The target was a bacterial GNAT family protein.

Target sequence: MLTLTPSTPQDLPHILAAEAADDTAPFILPWPREQHLAAMADPDCAHWAIRQADTGAWLGFVMLFGLNSPHRAIELRRIVCAQKGAGLGRAALQAVMAQAFGPLNAHRLWLDVKTNNARAYHLYRAVGFIEEGVLRDCLREGDGFASLRVMSLLERDPAAQPFRLSC

Starting nanobody, numbered sequentially like the target: QVQLQESGGGLVQPGGSLRLSCIASGRTSDDYIYGWFRQVPGKERTFVSGISGDGDYTYYVNSVKGRFTISRDRAKNTVYLQMNSLKPEDTAVYYCAAKGDLLGYDYWGQGTQVTVSS

Folding the sequences together gives this model.
């Protein structure tokens, strides 16, 4: 079982290492330490540690943006698990959905994902996210460019409904 | 639960300075992020500045960078906002807040009025 807790500056070594890991770095642009600290302070941002419920072990982190959007549209900006596989990504994503459609009162939870990130794309589809389109060559990467798929889940969608009815 | 109490507000002329204080009591933590917000009547509360509980990292919105300085005295559990070069648009009720839960800033003071008038 996992829990979500607020990230703290003491989590930074774990955060930076997870972004730099070989199985994560090709798919995200790592942030410098200062950018993560700014996000921790920003009231429009949630920066959360994913922890093992029994031990408190750090398992990854999540960032959400747009908590105060007048459109009730929250961006899942980043979700990084320290270990791939073993259902951690699904469990973490479902915990995020519970917060987004529950206490955060999102109408729309949306994300983008690099088109070459098949693992993340498969996961988002499996939990009910719907692809809206592809932003062609929207990121410069080294000598080339990368494209992003935009995906979303609305509060009325079947996958989100259980989290709106929580007691 | 952390309790927060602000002080140091007042009336000041444009270009003047004030120092706001926020005393934290109860369950305080170096793991919290402390922040200052301000609210103009009829508008939503807006973020001004934040500081990590250990005091090492600060964040400012663009409109106050270079004029406001946030700091924390860990021994006194007090967060300060030094406000210099004040402008009429800085007039607001200033709130101290703490972010220690998933949903953002959950702990708030009562507010202190800052009025900058010419």
């Amino acid at each position: 079982m996992l829990t979500l807790t607020p990230s703290t500056p003491q989590d930074l070594p774990h955060i930076l290492a997870a972004e730099a890991a070989d199985d994560t770095a090709p798919f995200i642009l790592p942030w410098p330490r200062e950018q993560h600290l700014a996000a921790m302070a920003d009231p429009d941002c949630a920066h959360w540690a994913i922890r093992q419920a029994d031990t408190g072990a750090w398992l990854g982190f999540v960032m959400l943006f747009g908590l105060n959007s007048p459109h009730r549209a929250i961006e899942l900006r980043r979700i990084v698990c320290a270990q791939k596989g073993a259902g951690l990504g699904r469990a973490a994503l479902q915990a995020v959905m519970a917060q987004a459609f529950g206490p955060l009162n999102a109408h729309r939870l949306w994300l983008d994902v690099k088109t070459n990130n098949a693992r993340a794309y498969h996961l988002y589809r499996a939990v009910g996210f719907i692809e809206e389109g592809v932003l062609r060559d929207c990121l410069r990467e080294g000598d080339g460019f990368a494209s992003l798929r935009v995906m979303s889940l609305l509060e009325r969608d079947p996958a989100a409904q259980p989290f709106r009815l929580s007691c | 639960q952390v309790q927060l109490q602000e002080s140091g507000g007042g009336l000041v002329q444009p270009g003047g300075s004030l120092r706001l204080s926020c005393i934290a009591s109860g369950r305080t933590s170096d793991d919290y992020i402390y922040g200052w917000f301000r609210q103009v009547p009829g508008k939503e509360r807006t973020f001004v500045s934040g500081i990590s509980g250990d005091g090492d990292y600060t964040y400012y919105v663009n409109s106050v960078k270079g004029r406001f300085t946030i700091s924390r005295d860990r021994a006194k559990n007090t967060v300060y906002l030094q406000m210099n070069s004040l402008k009429p648009e800085d007039t607001a009720v200033y709130y101290c807040a703490a972010k220690g839960d998933l949903l953002g800033y959950d702990y708030w003071g009562q507010g202190t009025q800052v009025t900058v008038s010419s």

All structures and binding outcomes described here were computer predictions, not measurements.

## Design 1

The first design combined Y57M, L102M and Y105V. Tyr57 (CDR2) had contacted target Arg33 and Leu37. In CDR3, Leu102 had rested against target Leu4, Thr5, Trp48 and Gln99, and Tyr105 against target Ala41 and Pro43. Predicted affinity fell sharply, and no reliable complex emerged. Losing both tyrosines' rings and hydrogen bonds may have contributed.

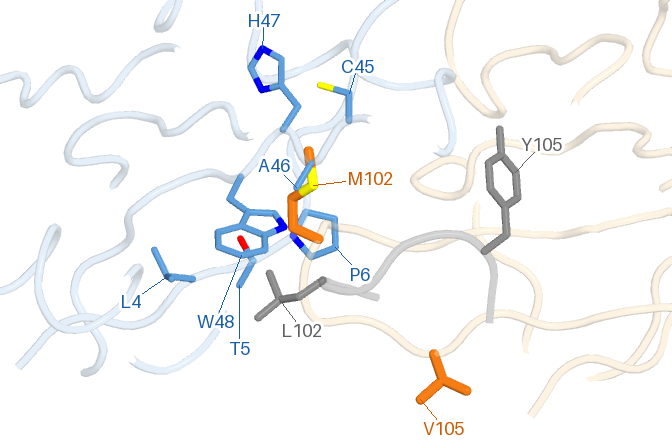
L102M and Y105V laid onto the earlier pose near target Leu4 and Trp48, with old side chains gray, new ones orange and target residues blue. Each close-up shows one of several predicted models, with close polar atoms joined by dashes; only those that persist from model to model count as bonds in the text.

## Design 2

D54H, Y59F and D101L were applied to the starting template. Tyr59 (CDR2) had packed against target Ala38, while Asp54 and Asp101 only grazed target Gln10 and Pro6, respectively. The modelled interface deteriorated severely, leaving no dependable pose. Such modest original contacts did not explain the loss.

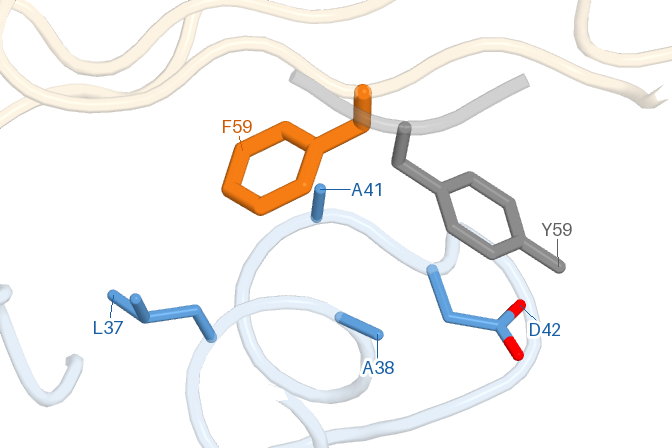
Y59F beside target Leu37, Ala38 and Ala41.

## Design 3

Y59W and D101P revisited two of those positions, alongside G104R at a CDR3 glycine without steady contacts. Predicted binding was improved, and this design became the template.

The pose shifted. Trp59 hydrogen-bonded to the backbone of target Leu37 and covered Ala41 on the same helix. Arg104 lay against target Leu67 and Leu104, while Pro101 brushed target Trp48. Binder Leu102 exchanged target Leu4 and Thr5 for Pro103. The indole and arginine's long aliphatic stem plausibly suited these nonpolar surfaces, although no replacement was tested alone.

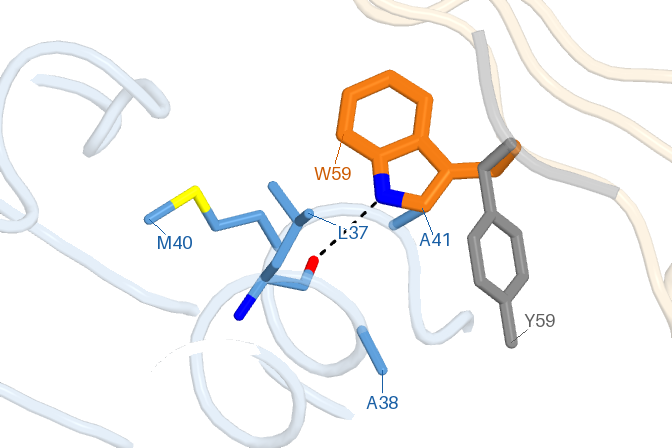
Y59W near target Leu37 and Ala41, with the old binder laid onto the new pose.

## Design 4

W59Y and R104G restored two starting residues, while L103P replaced a CDR3 leucine lying against target Pro6, Ala46, His47 and Trp48. Predicted affinity dropped steeply, and the binder had no credible placement. The reversions presumably surrendered the newly gained contacts, and proline may have distorted the loop.

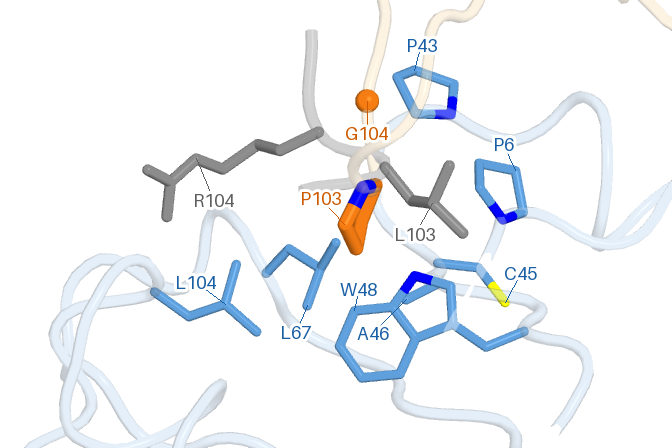
L103P and R104G near target Ala46, Trp48, Leu67 and Leu104.

## Design 5

D31H altered a CDR1 residue that skimmed target Pro6, and L103F altered the leucine beside the target's Ala46–Trp48 strand. Predicted binding was greatly reduced. No trustworthy structure resulted, but a rigid phenyl ring may have been too bulky against the strand.

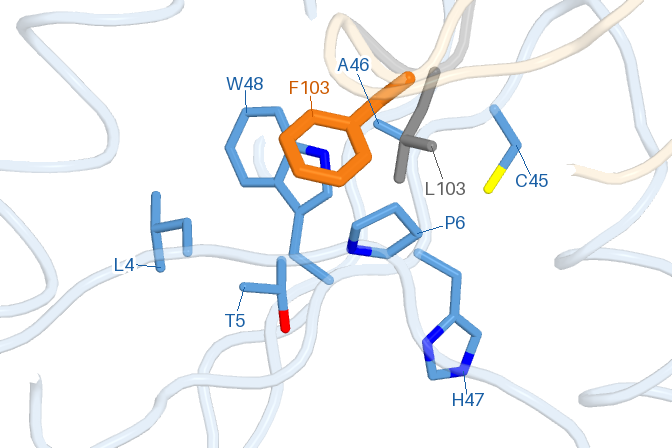
L103F beside target Pro6, Ala46, His47 and Trp48.

## Design 6

I33P was paired with R104V. Ile33 (CDR1) had lightly touched target Met40 and Ala41, and Arg104 had spanned target Leu67 and Leu104. The modelled interface deteriorated badly, with no settled pose. Valine perhaps lacked arginine's reach, or proline disturbed the binder's backbone.

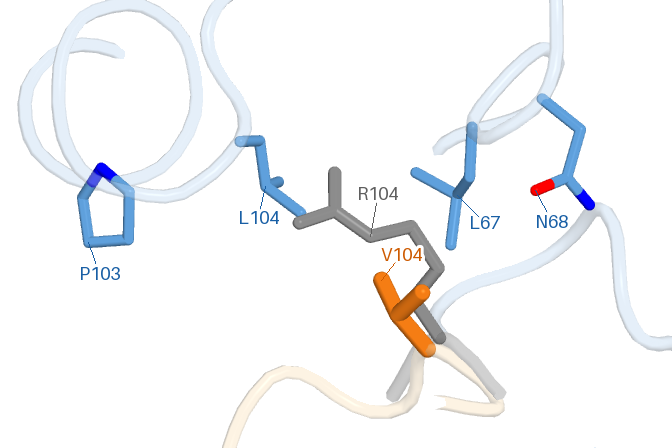
R104V near target Leu67 and Leu104.

## Design 7

I33V trimmed the same isoleucine, while L103M replaced the leucine between target Pro6 and Trp48. Predicted affinity rose, and both replacements entered the template.

Each kept its predecessor's contacts, but new hydrogen bonds joined binder Lys99 to the backbone of target Ala39 and the backbone of binder Pro101 to target Trp48. A smaller valine or a more pliable methionine may have let CDR3 settle closer.

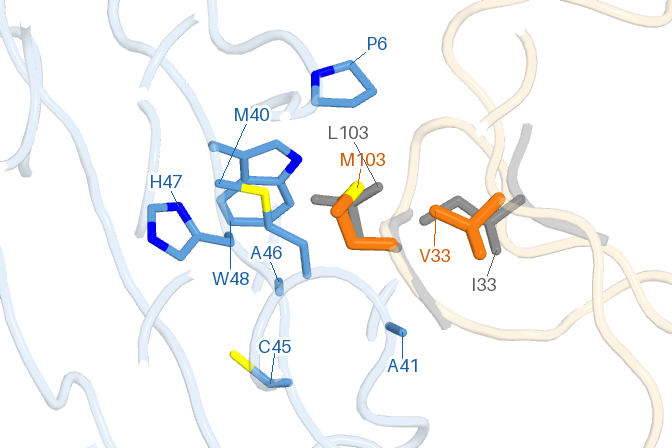
L103M and I33V near target Pro6, Met40, Ala41 and Trp48.

## Design 8

This design carried D31N, V33I and K99R. Asp31 had rested on target Pro6, and Val33 had grazed target Met40 and Ala41. Lys99 (CDR3) had hydrogen-bonded to the backbone of target Ala39, Met40, Asp42 and Cys45. Predicted binding was much reduced.

Asn31 made no steady contact, Arg99 missed target Ala39, and binder Pro101 lost its bond to target Trp48. Lysine's compact ammonium group probably fitted the carbonyls at this helix end better than a broad guanidinium, although the other replacements could have contributed.

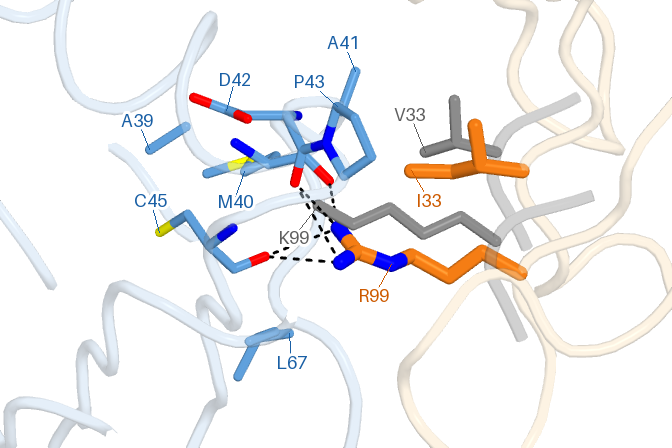
K99R and V33I near target Ala39, Met40, Asp42 and Cys45.

## Design 9

Y57K replaced a ring packed against target Pro9 and Leu37, and R104M replaced the arginine over target Leu67 and Leu104. Predicted affinity fell heavily, and no convincing complex formed. Lysine may have covered its nonpolar patch poorly, or methionine's length alone could not substitute for arginine.

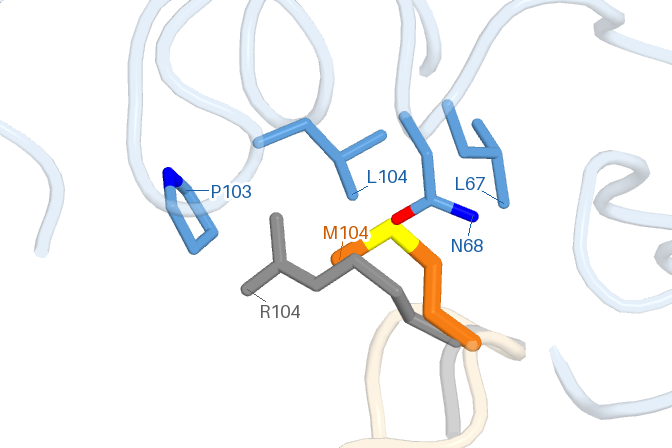
R104M laid onto the earlier pose near target Leu67 and Leu104.

## Design 10

D31R and Y32F both lay in CDR1, where Asp31 had contacted target Pro6 and Tyr32 had no steady partner. The modelled interface improved, making this the template.

Arg31 packed against target Pro6 and Thr8, despite the like charge of nearby target Arg51, and Phe32 brushed Pro6. Binder Leu102 also reached target Leu104. Slightly broader packing may have helped, but neither replacement could be credited separately.

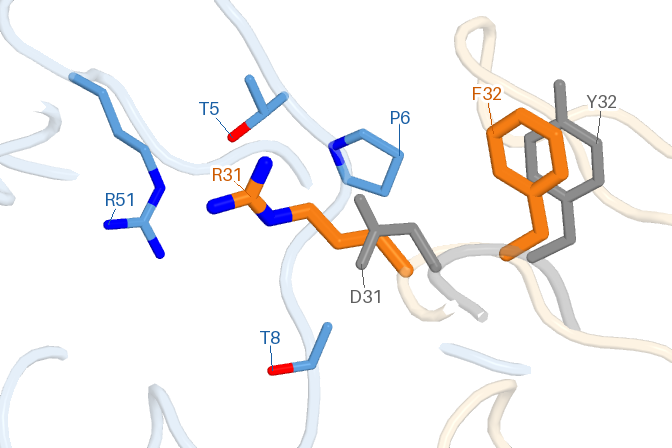
D31R and Y32F near target Pro6, Thr8 and Arg51.

## Design 11

L102F alone enlarged the binder leucine resting on target Pro103 and Leu104. Predicted binding was strongly reduced. Phe102 retained only target Pro103, and new hydrogen bonds from binder Arg104 to the target backbone did not compensate. This site apparently suited a branched aliphatic chain better than a flat ring.

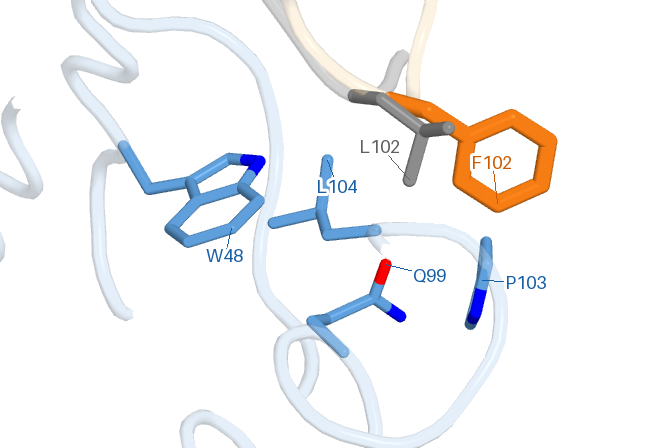
L102F near target Pro103 and Leu104.

## Design 12

M103G removed a side chain that had packed against target Pro6, Met40, Ala46 and His47. Predicted affinity rose, and the glycine was carried into the template.

Gly103 only skimmed target Cys45, Ala46, Trp48 and Leu67, and the backbone hydrogen bond to Trp48 passed from binder Pro101 to Leu102. Binder Lys99 lost its bond to target Ala39. Freedom for the loop to lie along the strand seemed more valuable than side-chain packing.

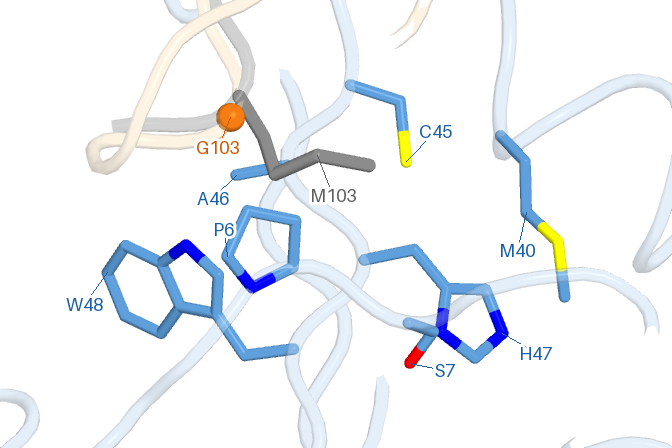
M103G near target Pro6, Met40, Ala46 and Trp48.

## Design 13

K99I replaced the lysine bonded to the backbone of target Met40, Asp42 and Cys45. The modelled interface deteriorated drastically, and no reliable pose remained. Isoleucine's side chain could donate no hydrogen bonds, which probably left those carbonyls without a partner.

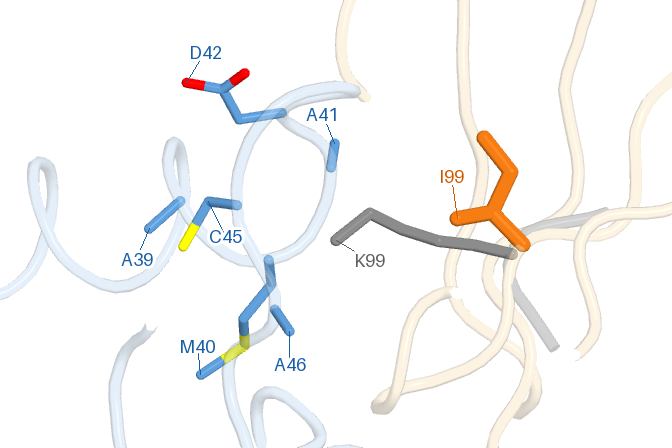
K99I laid onto the earlier pose near target Met40, Asp42 and Cys45.

## Design 14

Y105F removed the hydroxyl from a tyrosine that had hydrogen-bonded to the backbone of target Ala41 and packed against Ala41 and Pro43. Predicted binding was essentially unchanged, and the template kept tyrosine. Phe105 retained only target Pro43, suggesting that the hydrogen bond contributed little.

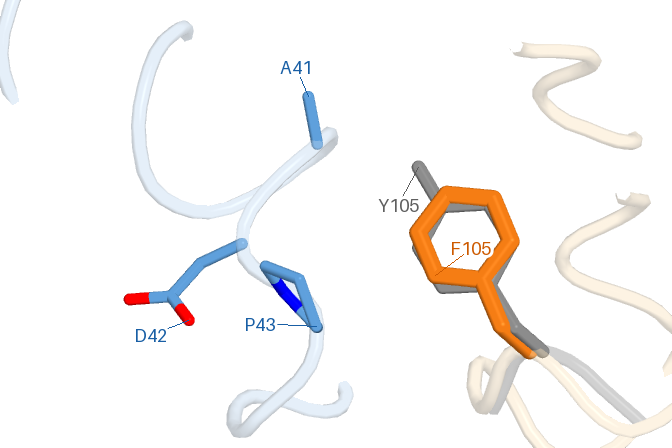
Y105F beside target Ala41 and Pro43.

## Design 15

Y105F returned with D54E and R104P. Asp54 (CDR2) had hydrogen-bonded to target Gln10, and Arg104 still covered target Leu67 and Leu104. Predicted affinity plunged, with no credible complex. Since Y105F alone was tolerated, the longer acid or the proline in CDR3 was the likelier cause.

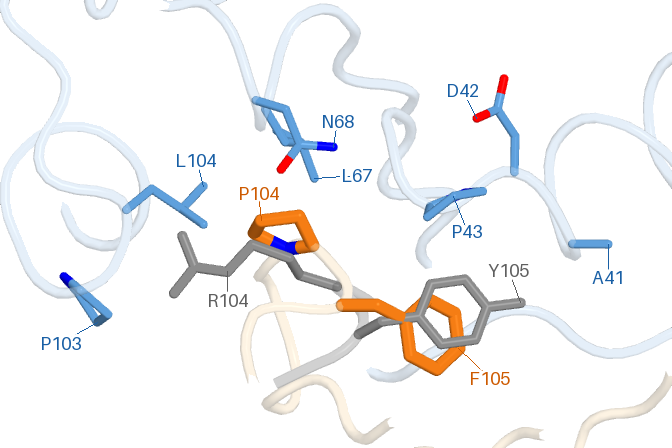
R104P and Y105F near target Ala41, Pro43, Leu67 and Leu104.

## Design 16

Y57F and G103P were combined. Tyr57 had packed against target Pro9 and Leu37 and hydrogen-bonded to target Glu34, while Gly103 skirted the target strand. Predicted binding was severely reduced, and the pose became uncertain. Either the missing hydroxyl or a stiffened loop could have been responsible.

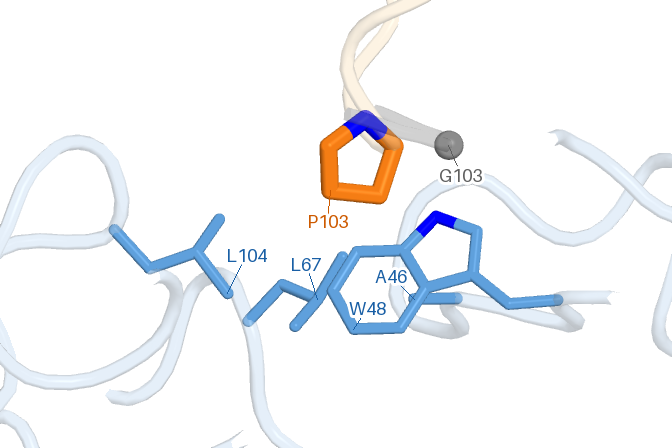
G103P near target Ala46, Trp48 and Leu67.

## Design 17

R31N, K99Q and L102F replaced, respectively, the arginine on target Thr8, the lysine at the target's helix end, and the leucine on target Pro103 and Leu104. The modelled interface deteriorated markedly.

Asn31 only grazed target Thr8, Gln99 bonded only to target Met40, and Phe102 exchanged target Leu104 for the target's Gln99. A neutral amide probably served the carbonyl cluster poorly, compounding a phenylalanine already unfavorable alone.

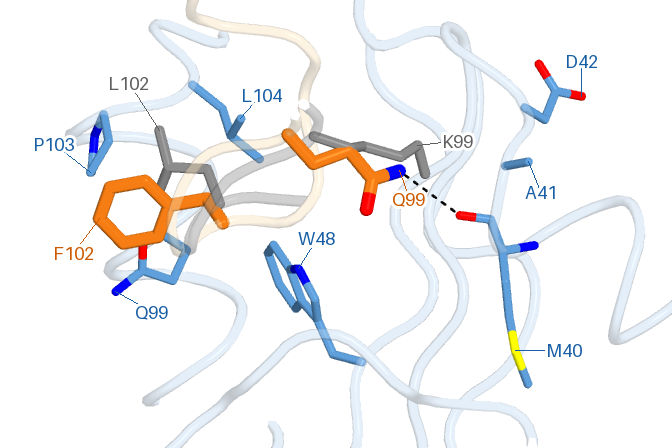
L102F and K99Q near target Met40, Asp42, Pro103 and Leu104.

## Design 18

R31N was tested alone, replacing the arginine that touched target Thr8 near target Arg51. Predicted affinity stayed about level, and the template was retained. Asn31 also packed against Thr8, suggesting that arginine was dispensable here and that design 17 had suffered from its other replacements.

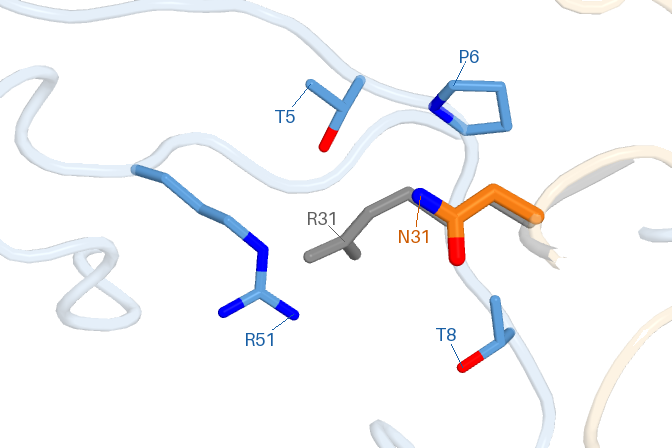
R31N near target Thr8 and Arg51.

## The best design and the target's preferences

Design 12 was the best overall, with predicted binding far above that of the starting nanobody. It carried D31R, Y32F, I33V, Y59W, D101P, L103G and G104R.

Final sequence: QVQLQESGGGLVQPGGSLRLSCIASGRTSDRFVYGWFRQVPGKERTFVSGISGDGDYTWYVNSVKGRFTISRDRAKNTVYLQMNSLKPEDTAVYYCAAKGPLGRYDYWGQGTQVTVSS

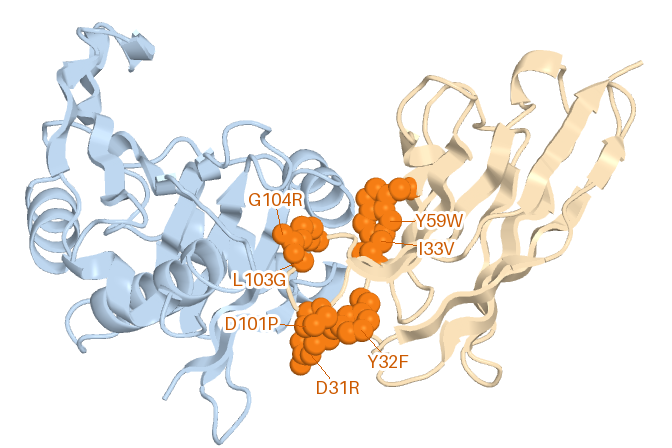
The final complex, with the target pale blue, the binder pale orange and side chains differing from the start as orange spheres.

The predictions most clearly favored three CDR3 features: Lys99 donating hydrogen bonds to the backbone of target Met40, Asp42 and Cys45; aliphatic Leu102 against target Pro103 and Leu104; and flexible Gly103 beside the target's Trp48 strand. On evidence from combined replacements, they also favored Arg104 across target Leu67 and Leu104, Tyr57 and Trp59 along the target's Glu34–Ala41 helix, and Asp54 near target Gln10. Target Pro43 was covered by framework Phe37 and by position 105, where either tyrosine or phenylalanine served. Position 31 accepted arginine or asparagine.

The predictions argued against isoleucine at binder position 99 and phenylalanine at 102. Less conclusively, they disfavored arginine or glutamine at 99, proline or phenylalanine at 103, and giving up Tyr57 or Arg104.